# Variants of a Minibinder Against a Streptococcal MarR Regulator

The target was a MarR family DNA-binding transcriptional regulator from Streptococcus.

Target sequence: MPDNIQETLEGCLFFSVKRLDRALDKFTEDAFRKIGMSHSYALVLFILNQENGKCYKELANILCIAPPSLTKIIDKLVHRGFVTITRDGRTKRVFITKRGRELTPIIWEVFHDTRREFMKMTQTYDLSTIIDQINCLTKRIK

Starting binder sequence: MNSDEDLQRLREMGKELAKEAKEKGLSEEEAIKLAKEAAKKLPSFEARLIIILTRYFAFGEYPNN

The predicted pose of the binder on its target:
Amino acid sequence: MPDNIQETLEGCLFFSVKRLDRALDKFTEDAFRKIGMSHSYALVLFILNQENGKCYKELANILCIAPPSLTKIIDKLVHRGFVTITRDGRTKRVFITKRGRELTPIIWEVFHDTRREFMKMTQTYDLSTIIDQINCLTKRIK
Amino acid sequence: MNSDEDLQRLREMGKELAKEAKEKGLSEEEAIKLAKEAAKKLPSFEARLIIILTRYFAFGEYPNN
């Protein structure tokens, strides 16, 4: 029996990943608050600027979110005039608009600012090794 | 920056500055100076965004990595 449940949970990979995920979410949301945009909205626009016309399934997979959550994001982007939806048979495809593309230089700048700040905060860690091992574990578990 | 109206205002300002830069045949460096002067009374973050937007609308340039 562990003598301290909190120490046991801190040593648990499952909960460590959950805590890191929450910390990274807050960090990136704080960064995008500067332009009045959620991180998820910015990611959708960034992805579509690179490759337009992606379906909901593709976008949900890239964002690592459930499809109902993506639907809410896309609906808000449609309301703001940043994307449109076109049906291709049973498939919904999302297209970035000119108005949406005009935001991508700002989105790029916030991503770069955020990356620079994160690298400064974490400069004493070997992030490349950490990322590689996380990706290897993910592939093994899948 | 707290609203879609603020972001739209910055976008429009960048477009107007880029139009001026094109009409005057400005280089990228000259257009940056134009944008800096136009934005000198704005908060520093907004001024930076105006410069980025002016460069994008005038030359198709994204911020450097």
């Amino acid at each position: 029996m562990p003598d301290n449940i909190q120490e046991t949970l801190e040593g648990c990979l499952f909960f460590s990943v959950k805590r890191l995920d929450r910390a990274l979410d807050k960090f990136t949301e704080d960064a995008f608050r500067k332009i009045g945009m959620s991180h998820s909205y910015a990611l959708v626009l960034f992805i579509l600027n690179q490759e337009n016309g992606k379906c909901y399934k593709e976008l949900a997979n890239i964002l690592c979110i459930a499809p109902p959550s993506l639907t809410k994001i896309i609906d808000k982007l449609v309301h703001r005039g940043f994307v449109t939806i076109t049906r291709d048979g049973r498939t919904k495809r999302v297209f970035i608009t000119k108005r949406g593309r005009e935001l991508t230089p700002i989105i790029w700048e916030v991503f770069h600012d955020t990356r620079r700040e994160f690298m400064k905060m974490t400069q004493t860690y070997d992030l490349s090794t950490i990322i590689d091992q996380i990706n290897c574990l993910t592939k093994r578990i899948k | 920056m707290n609203s879609d109206e603020d972001l739209q205002r910055l976008r429009e300002m960048g477009k107007e500055l880029a139009k001026e830069a094109k009409e005057k045949g400005l280089s990228e460096e000259e257009a940056i100076k134009l944008a800096k002067e136009a934005a000198k009374k704005l908060p520093s973050f907004e001024a930076r965004l105006i410069i980025i937007l002016t460069r994008y609308f005038a030359f198709g340039e994204y911020p450097n990595n």

All structures and binding outcomes here were predicted by computer, not measured.

## The first helix and the C-terminal loop

There was reason to expect that the binder mutation D4P made binding weaker than in the starting design. Asp4, in the binder's first helix, had lain against target Arg80 and formed a salt bridge with it. Proline lacks that charge and can distort a helix, either of which might explain why the mutant could not be placed reliably on the target.

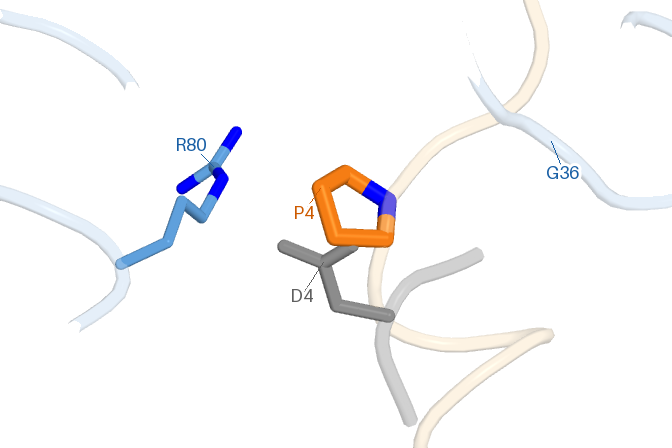
D4P is shown with target Gly36 and Arg80, the old side chain in gray, the new one in orange and target residues in blue. Here and below, any dashes link polar atoms that lie close in one sampled model; the text follows the consensus of the predictions, so the two can differ.

I52M/Y62S left the binder's predicted hold much looser than that of the running best, still the starting design. Ile52, in the binder's third helix, had rested on target Pro105 and Glu109. Binder Tyr62, in the C-terminal loop, had hydrogen-bonded to target Asn49 and Thr104 while contacting Thr104, Pro105 and Trp108. The mutant's position was uncertain. Losing the aromatic ring was a plausible cause, but neither mutation was tested alone.

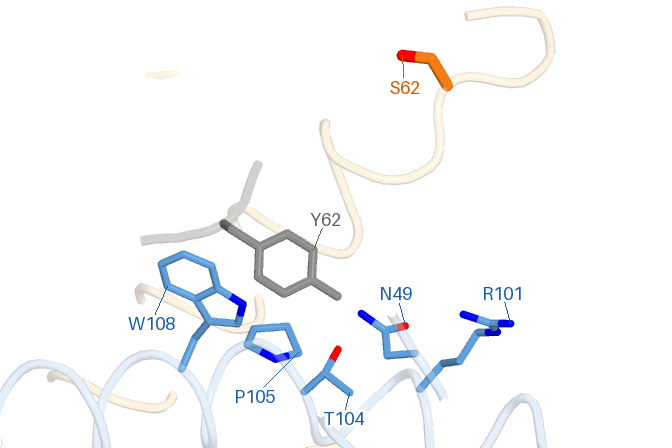
Y62S is overlaid on the earlier design's pose beside target Asn49, Arg101, Thr104, Pro105 and Trp108.

Per the model, binding after D4K moved downward relative to the running best. Lysine put a positive charge where binder Asp4 had paired with target Arg80, and no dependable complex emerged. Since lysine suits helices and proline does not, their shared loss of the salt bridge offered the simplest explanation.

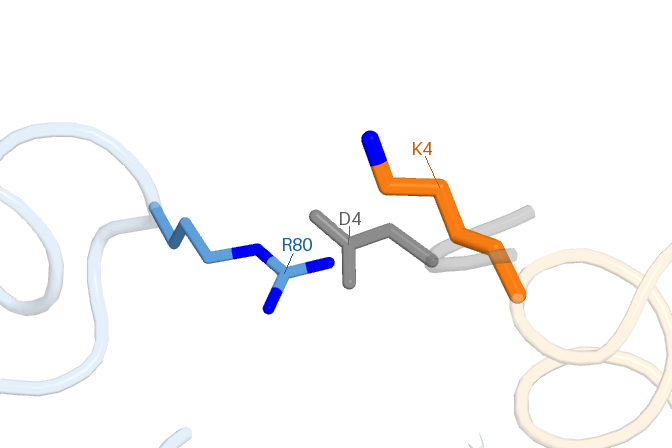
D4K is shown beside target Arg80.

## Around target Lys34 and Ile35

F45P was expected to make binding much weaker than in the running best. Phe45, early in the binder's third helix, had pressed its ring against target Lys34 and Ile35, whereas the mutant had no well-defined placement. Proline probably covered too little of this surface and may also have disturbed the helix.

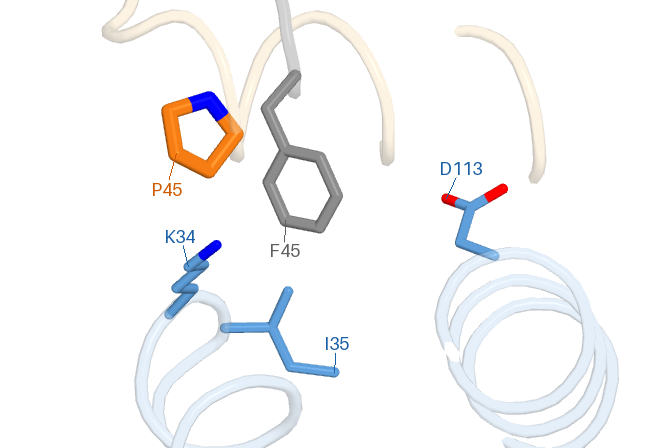
F45P is shown with target Lys34, Ile35 and Asp113.

N2L left the modelled hold much tighter, and this mutant became the running best. Asn2, in the binder's N-terminal loop, had lacked a consistent partner, but Leu2 formed a backbone-to-backbone hydrogen bond with target Lys34. Binder Met1 gained contact with target Arg33 and Gly36, and binder Arg11 with target Leu103, while binder Asp4 lost its packing against target Arg80. Because the new bond involved no side chain, leucine may have helped by favoring a different loop conformation.

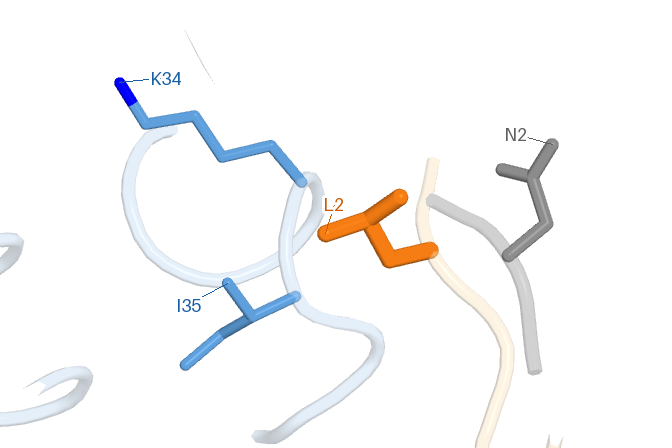
N2L is shown with target Lys34 and Ile35.

## The first and third helices

Computed binding after K15F fell far below that of the new running best. Lys15, in the binder's first helix, had formed a salt bridge with target Glu102, while phenylalanine found no lasting contact. The mutant apparently gave up a charge pair without gaining a surface against which to bury its ring.

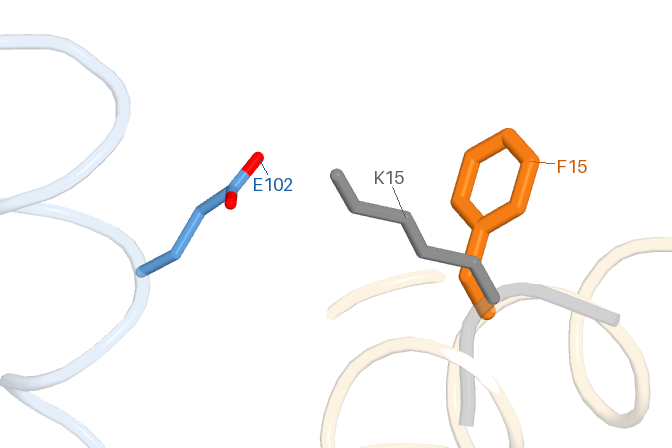
K15F is shown beside target Glu102.

There was reason to expect that F45P, now made alongside N2L, weakened binding greatly. Binder Phe45 had still leaned on target Lys34 and Ile35, and its replacement again left the complex poorly defined. The neighboring backbone bond from binder Leu2 seemed unable to compensate.

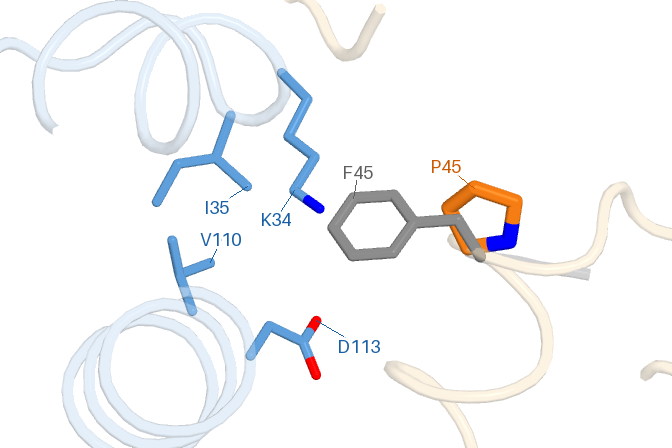
F45P is overlaid on the earlier design's pose with target Lys34, Ile35, Val110 and Asp113.

## The ends of the binder

M1D/N65Q left the predicted hold looser than in the running best. Binder Met1 had touched target Arg33 and Gly36, of which aspartate kept only Arg33. At the other end, binder Asn65 had hydrogen-bonded to target His112, whereas the longer glutamine had no persistent partner. A new backbone bond from binder Leu2 to target Gly36, and contact between binder Leu7 and target Ile35, apparently did not offset these losses.

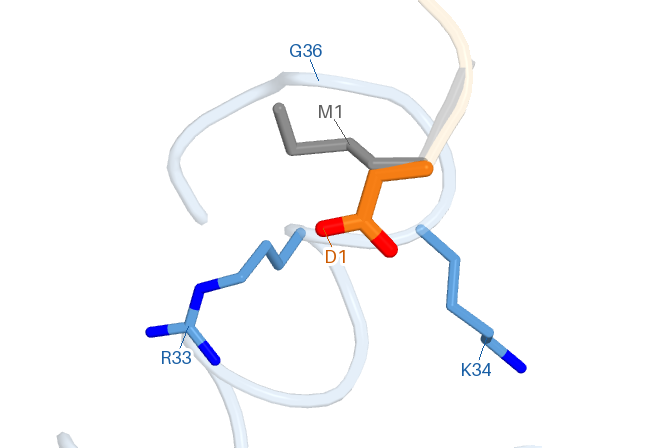
M1D, from the double mutant, is shown with target Arg33, Lys34 and Gly36.

Per the model, binding after M1D alone moved downward from the running best. Binder Asp1 again kept target Arg33 and lost Gly36. Elsewhere, binder Asn64 gained a backbone hydrogen bond to target His112, and binder Pro63 parted from target Glu109. M1D was thus sufficient for a decline, perhaps because a carboxylate fitted this site poorly, while the separate effect of N65Q remained unknown.

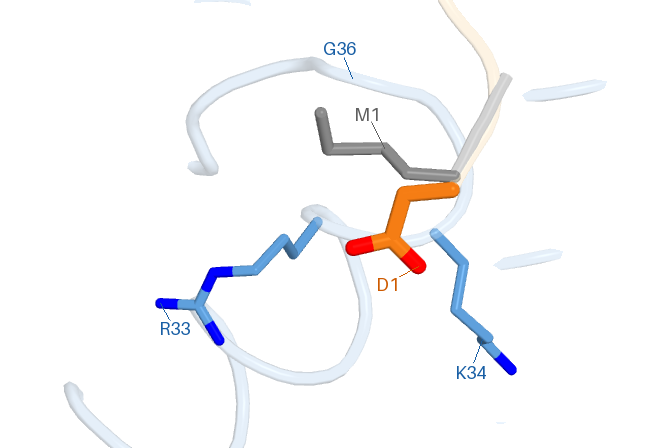
The single mutation M1D is shown with target Arg33, Lys34 and Gly36.

## Around target Leu103, Pro105 and Ile106

Y56V was expected to make binding weaker than in the running best. Tyr56, in the binder's third helix, had lain against target Pro105, and valine did too. Other contacts shifted: binder Leu7, Lys15 and Phe45 gained packing, but binder Met1 lost target Gly36 and binder Ile52 lost target Glu109. Aromatic rings stack well on proline, so valine may have made a poorer version of the same contact.

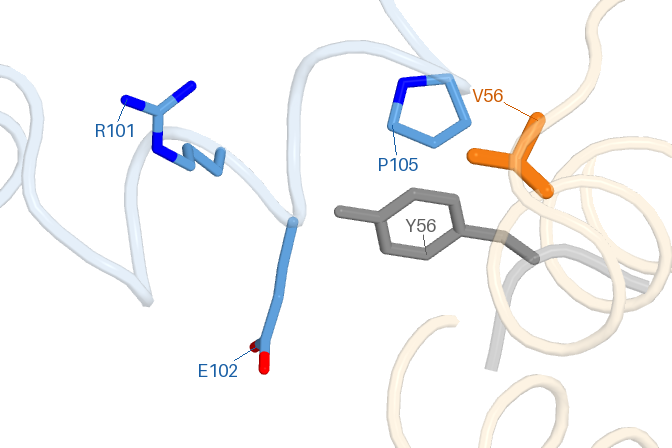
Y56V is shown with target Arg101, Glu102 and Pro105.

L2D/L53Y left the computed hold far looser than in the running best. Binder Leu2 had bonded to the backbone of target Lys34, and Leu53, in the binder's third helix, had nestled against target Ile106. The mutant could not be positioned with confidence. Aspartate might have unsettled the loop, or tyrosine might have crowded a nonpolar contact, and this pair could not distinguish the two.

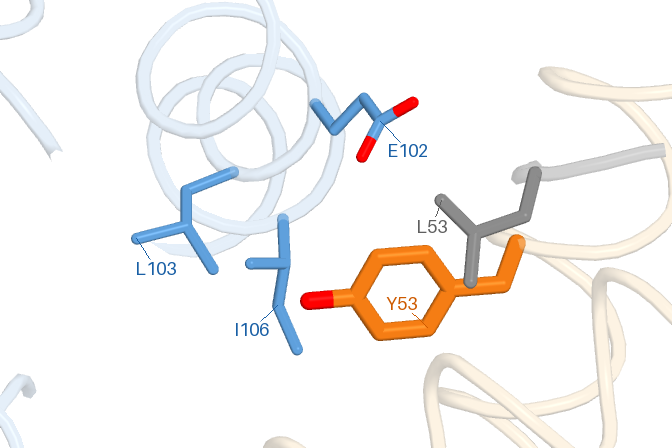
L53Y is shown with target Glu102, Leu103 and Ile106.

Modelled binding after L53N dropped far below the running best. Where binder Leu53 had met target Ile106, asparagine offered a polar amide of similar size, and no reliable arrangement resulted. Burying an amide without a hydrogen-bond partner is costly, which suggested that this position needed hydrophobic character.

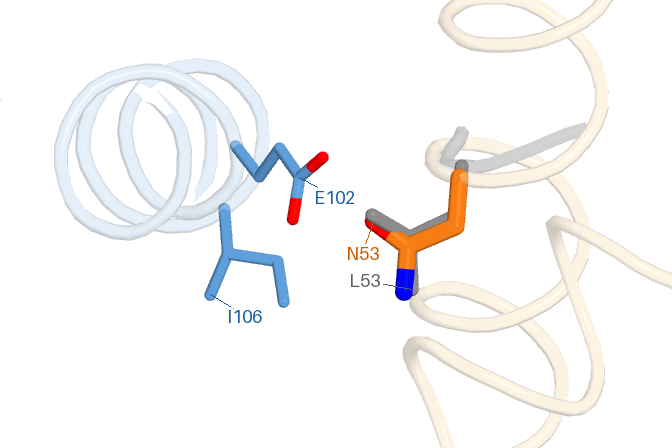
L53N is shown with target Glu102 and Ile106.

There was reason to expect that L7F/N65E made binding much weaker than in the running best. Leu7, in the binder's first helix, had contacted target Leu103, and binder Asn65 had bonded to target His112. The larger ring may not have fitted, but with the mutant's placement unresolved and both residues changed, neither could be singled out.

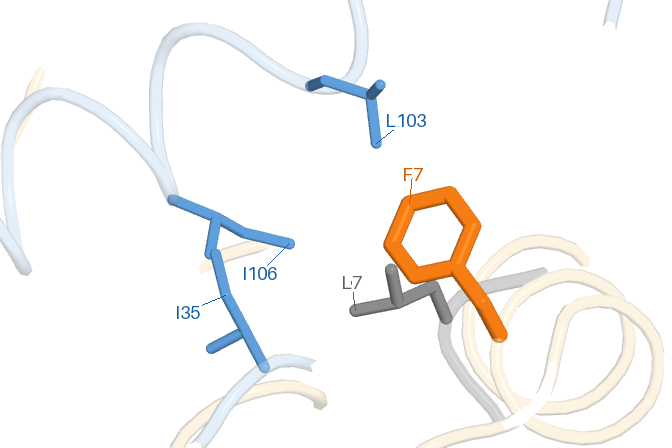
L7F is shown with target Ile35, Leu103 and Ile106.

## The terminal loops and the patch at target Arg33 to Ile35

M1S/N64E left the predicted hold tighter, and both mutations joined N2L in the running best. Binder Ser1 exchanged methionine's packing against target Arg33 and Gly36 for a hydrogen bond to the Arg33 backbone, a role suited to a small hydroxyl. Binder Asn64 had only grazed target His112, and glutamate similarly brushed His112 and Arg116. The serine bond or attraction between glutamate and arginine could have contributed, but neither was isolated.

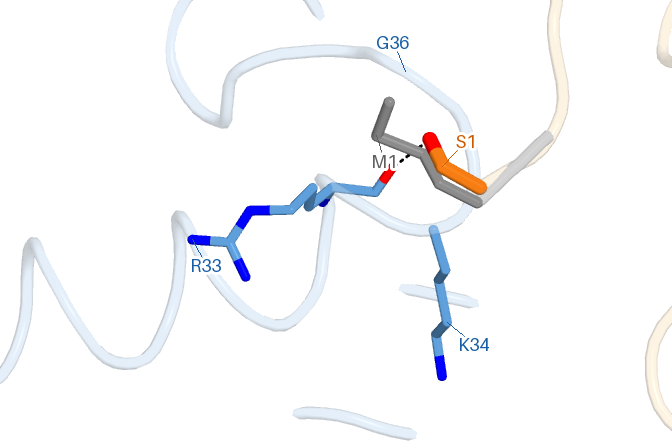
M1S is shown with target Arg33, Lys34 and Gly36.

Per the model, binding after F45V moved sharply downward from this running best. Unlike binder Phe45, which had covered target Lys34 and Ile35, valine made no sustained contact. Binder Leu2 also lost its backbone bond to target Lys34, and binder Leu7 separated from target Leu103. Together with the proline mutants, this suggested that the ring's reach mattered and helped seat neighboring parts of the binder.

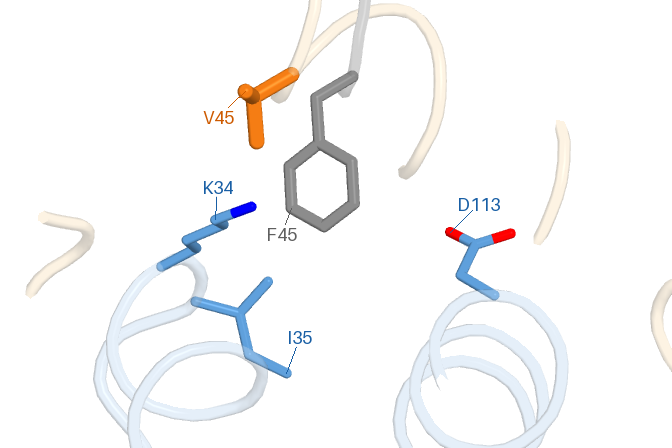
F45V is shown with target Lys34, Ile35 and Asp113.

## Along the target helix from Arg99 to Ile106

R11V was expected to make binding stronger, and it was carried into the running best. Arg11, in the binder's first helix, had touched target Glu102 and Leu103 and formed a salt bridge with Glu102, but it also sat near the positive target Arg99. Valine kept only the packing against Glu102. Binder Lys15 gained packing against that glutamate and binder Leu49 against target Glu109, although binder Glu12 approached the like-charged target Glu102 and binder Pro63 left target Pro105. Relief of repulsion from Arg99, with the repacking, may have outweighed the lost salt bridge.

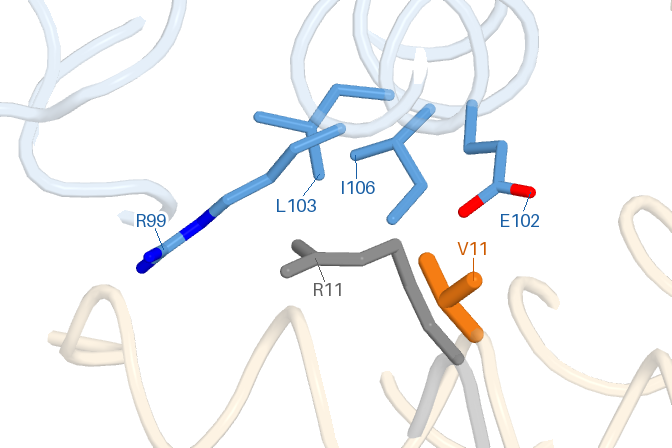
R11V is shown with target Arg99, Glu102, Leu103 and Ile106.

Y56L left the modelled hold much looser than in the updated running best. Leucine preserved the contact of binder Tyr56 with target Pro105, but binder Ile52 lost that proline and binder Phe57 lost target Glu102. As with valine, merely reaching Pro105 seemed insufficient, and the broad tyrosine ring may have supported the surrounding packing.

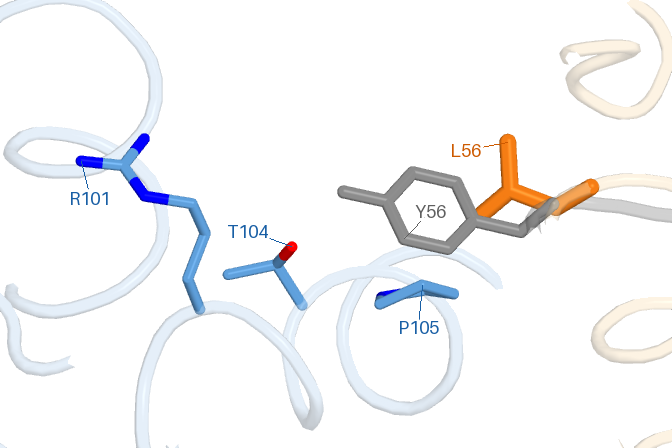
Y56L is shown with target Arg101, Thr104 and Pro105.

Predicted binding after L53Y/N65F fell far below the running best. Binder Tyr53 kept leucine's contacts with target Pro105 and Ile106, and also touched target Glu102 and hydrogen-bonded to its backbone. Binder residue 65 only skimmed target His112 before and after. Binder Pro63 shifted from target Glu109 to Pro105, while binder Lys15 and Ile52 lost their packing against target Glu102 and Pro105, respectively. Tyrosine may have displaced its neighbors, although L53Y was never tested alone.

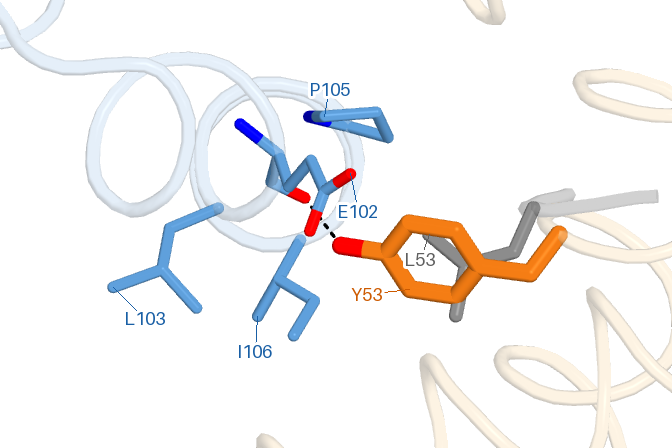
L53Y is shown with target Glu102, Leu103, Pro105 and Ile106.

## What the target wanted from a binder

The best design overall carried M1S/N2L/R11V/N64E and was predicted to bind far better than the start, with a confidently modelled interface.

Best binder sequence: SLSDEDLQRLVEMGKELAKEAKEKGLSEEEAIKLAKEAAKKLPSFEARLIIILTRYFAFGEYPEN

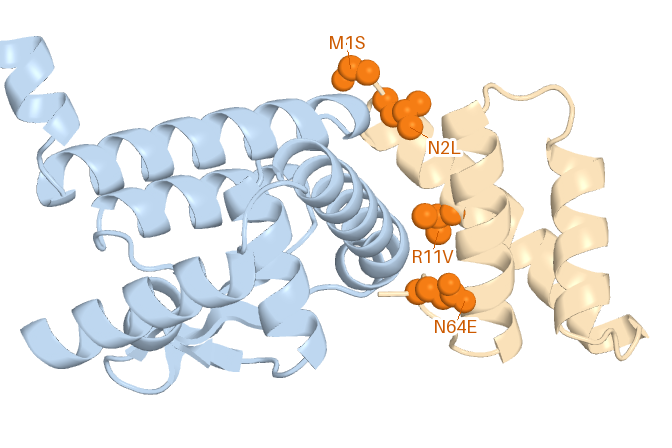
The whole final complex is shown with the target in pale blue, the binder in pale orange and side chains that differ from the start as orange spheres.

The predictions favored a nonpolar face on the binder's third helix: aromatic Phe45 against target Lys34 and Ile35, aliphatic Leu53 against target Ile106, and aromatic Tyr56 against target Pro105. Binder Leu7, Ile52 and Tyr62 extended this surface, though they were changed only in double mutants.

Around it, the predictions favored binder Asp4 opposite target Arg80, binder Lys15 opposite target Glu102, and neutral valine over arginine at binder position 11. Binder Arg48 paired with target Glu109 and Asp113 but was never varied. At the binder's ends, they favored Leu2, bonded through its backbone to target Lys34, and the combination of Ser1 and Glu64.

They argued against replacing the rings at binder positions 45 and 56 with smaller aliphatic side chains, removing the salt bridges at 4 and 15, placing aspartate at 1, or putting a polar residue, and possibly a bulkier one, at 53.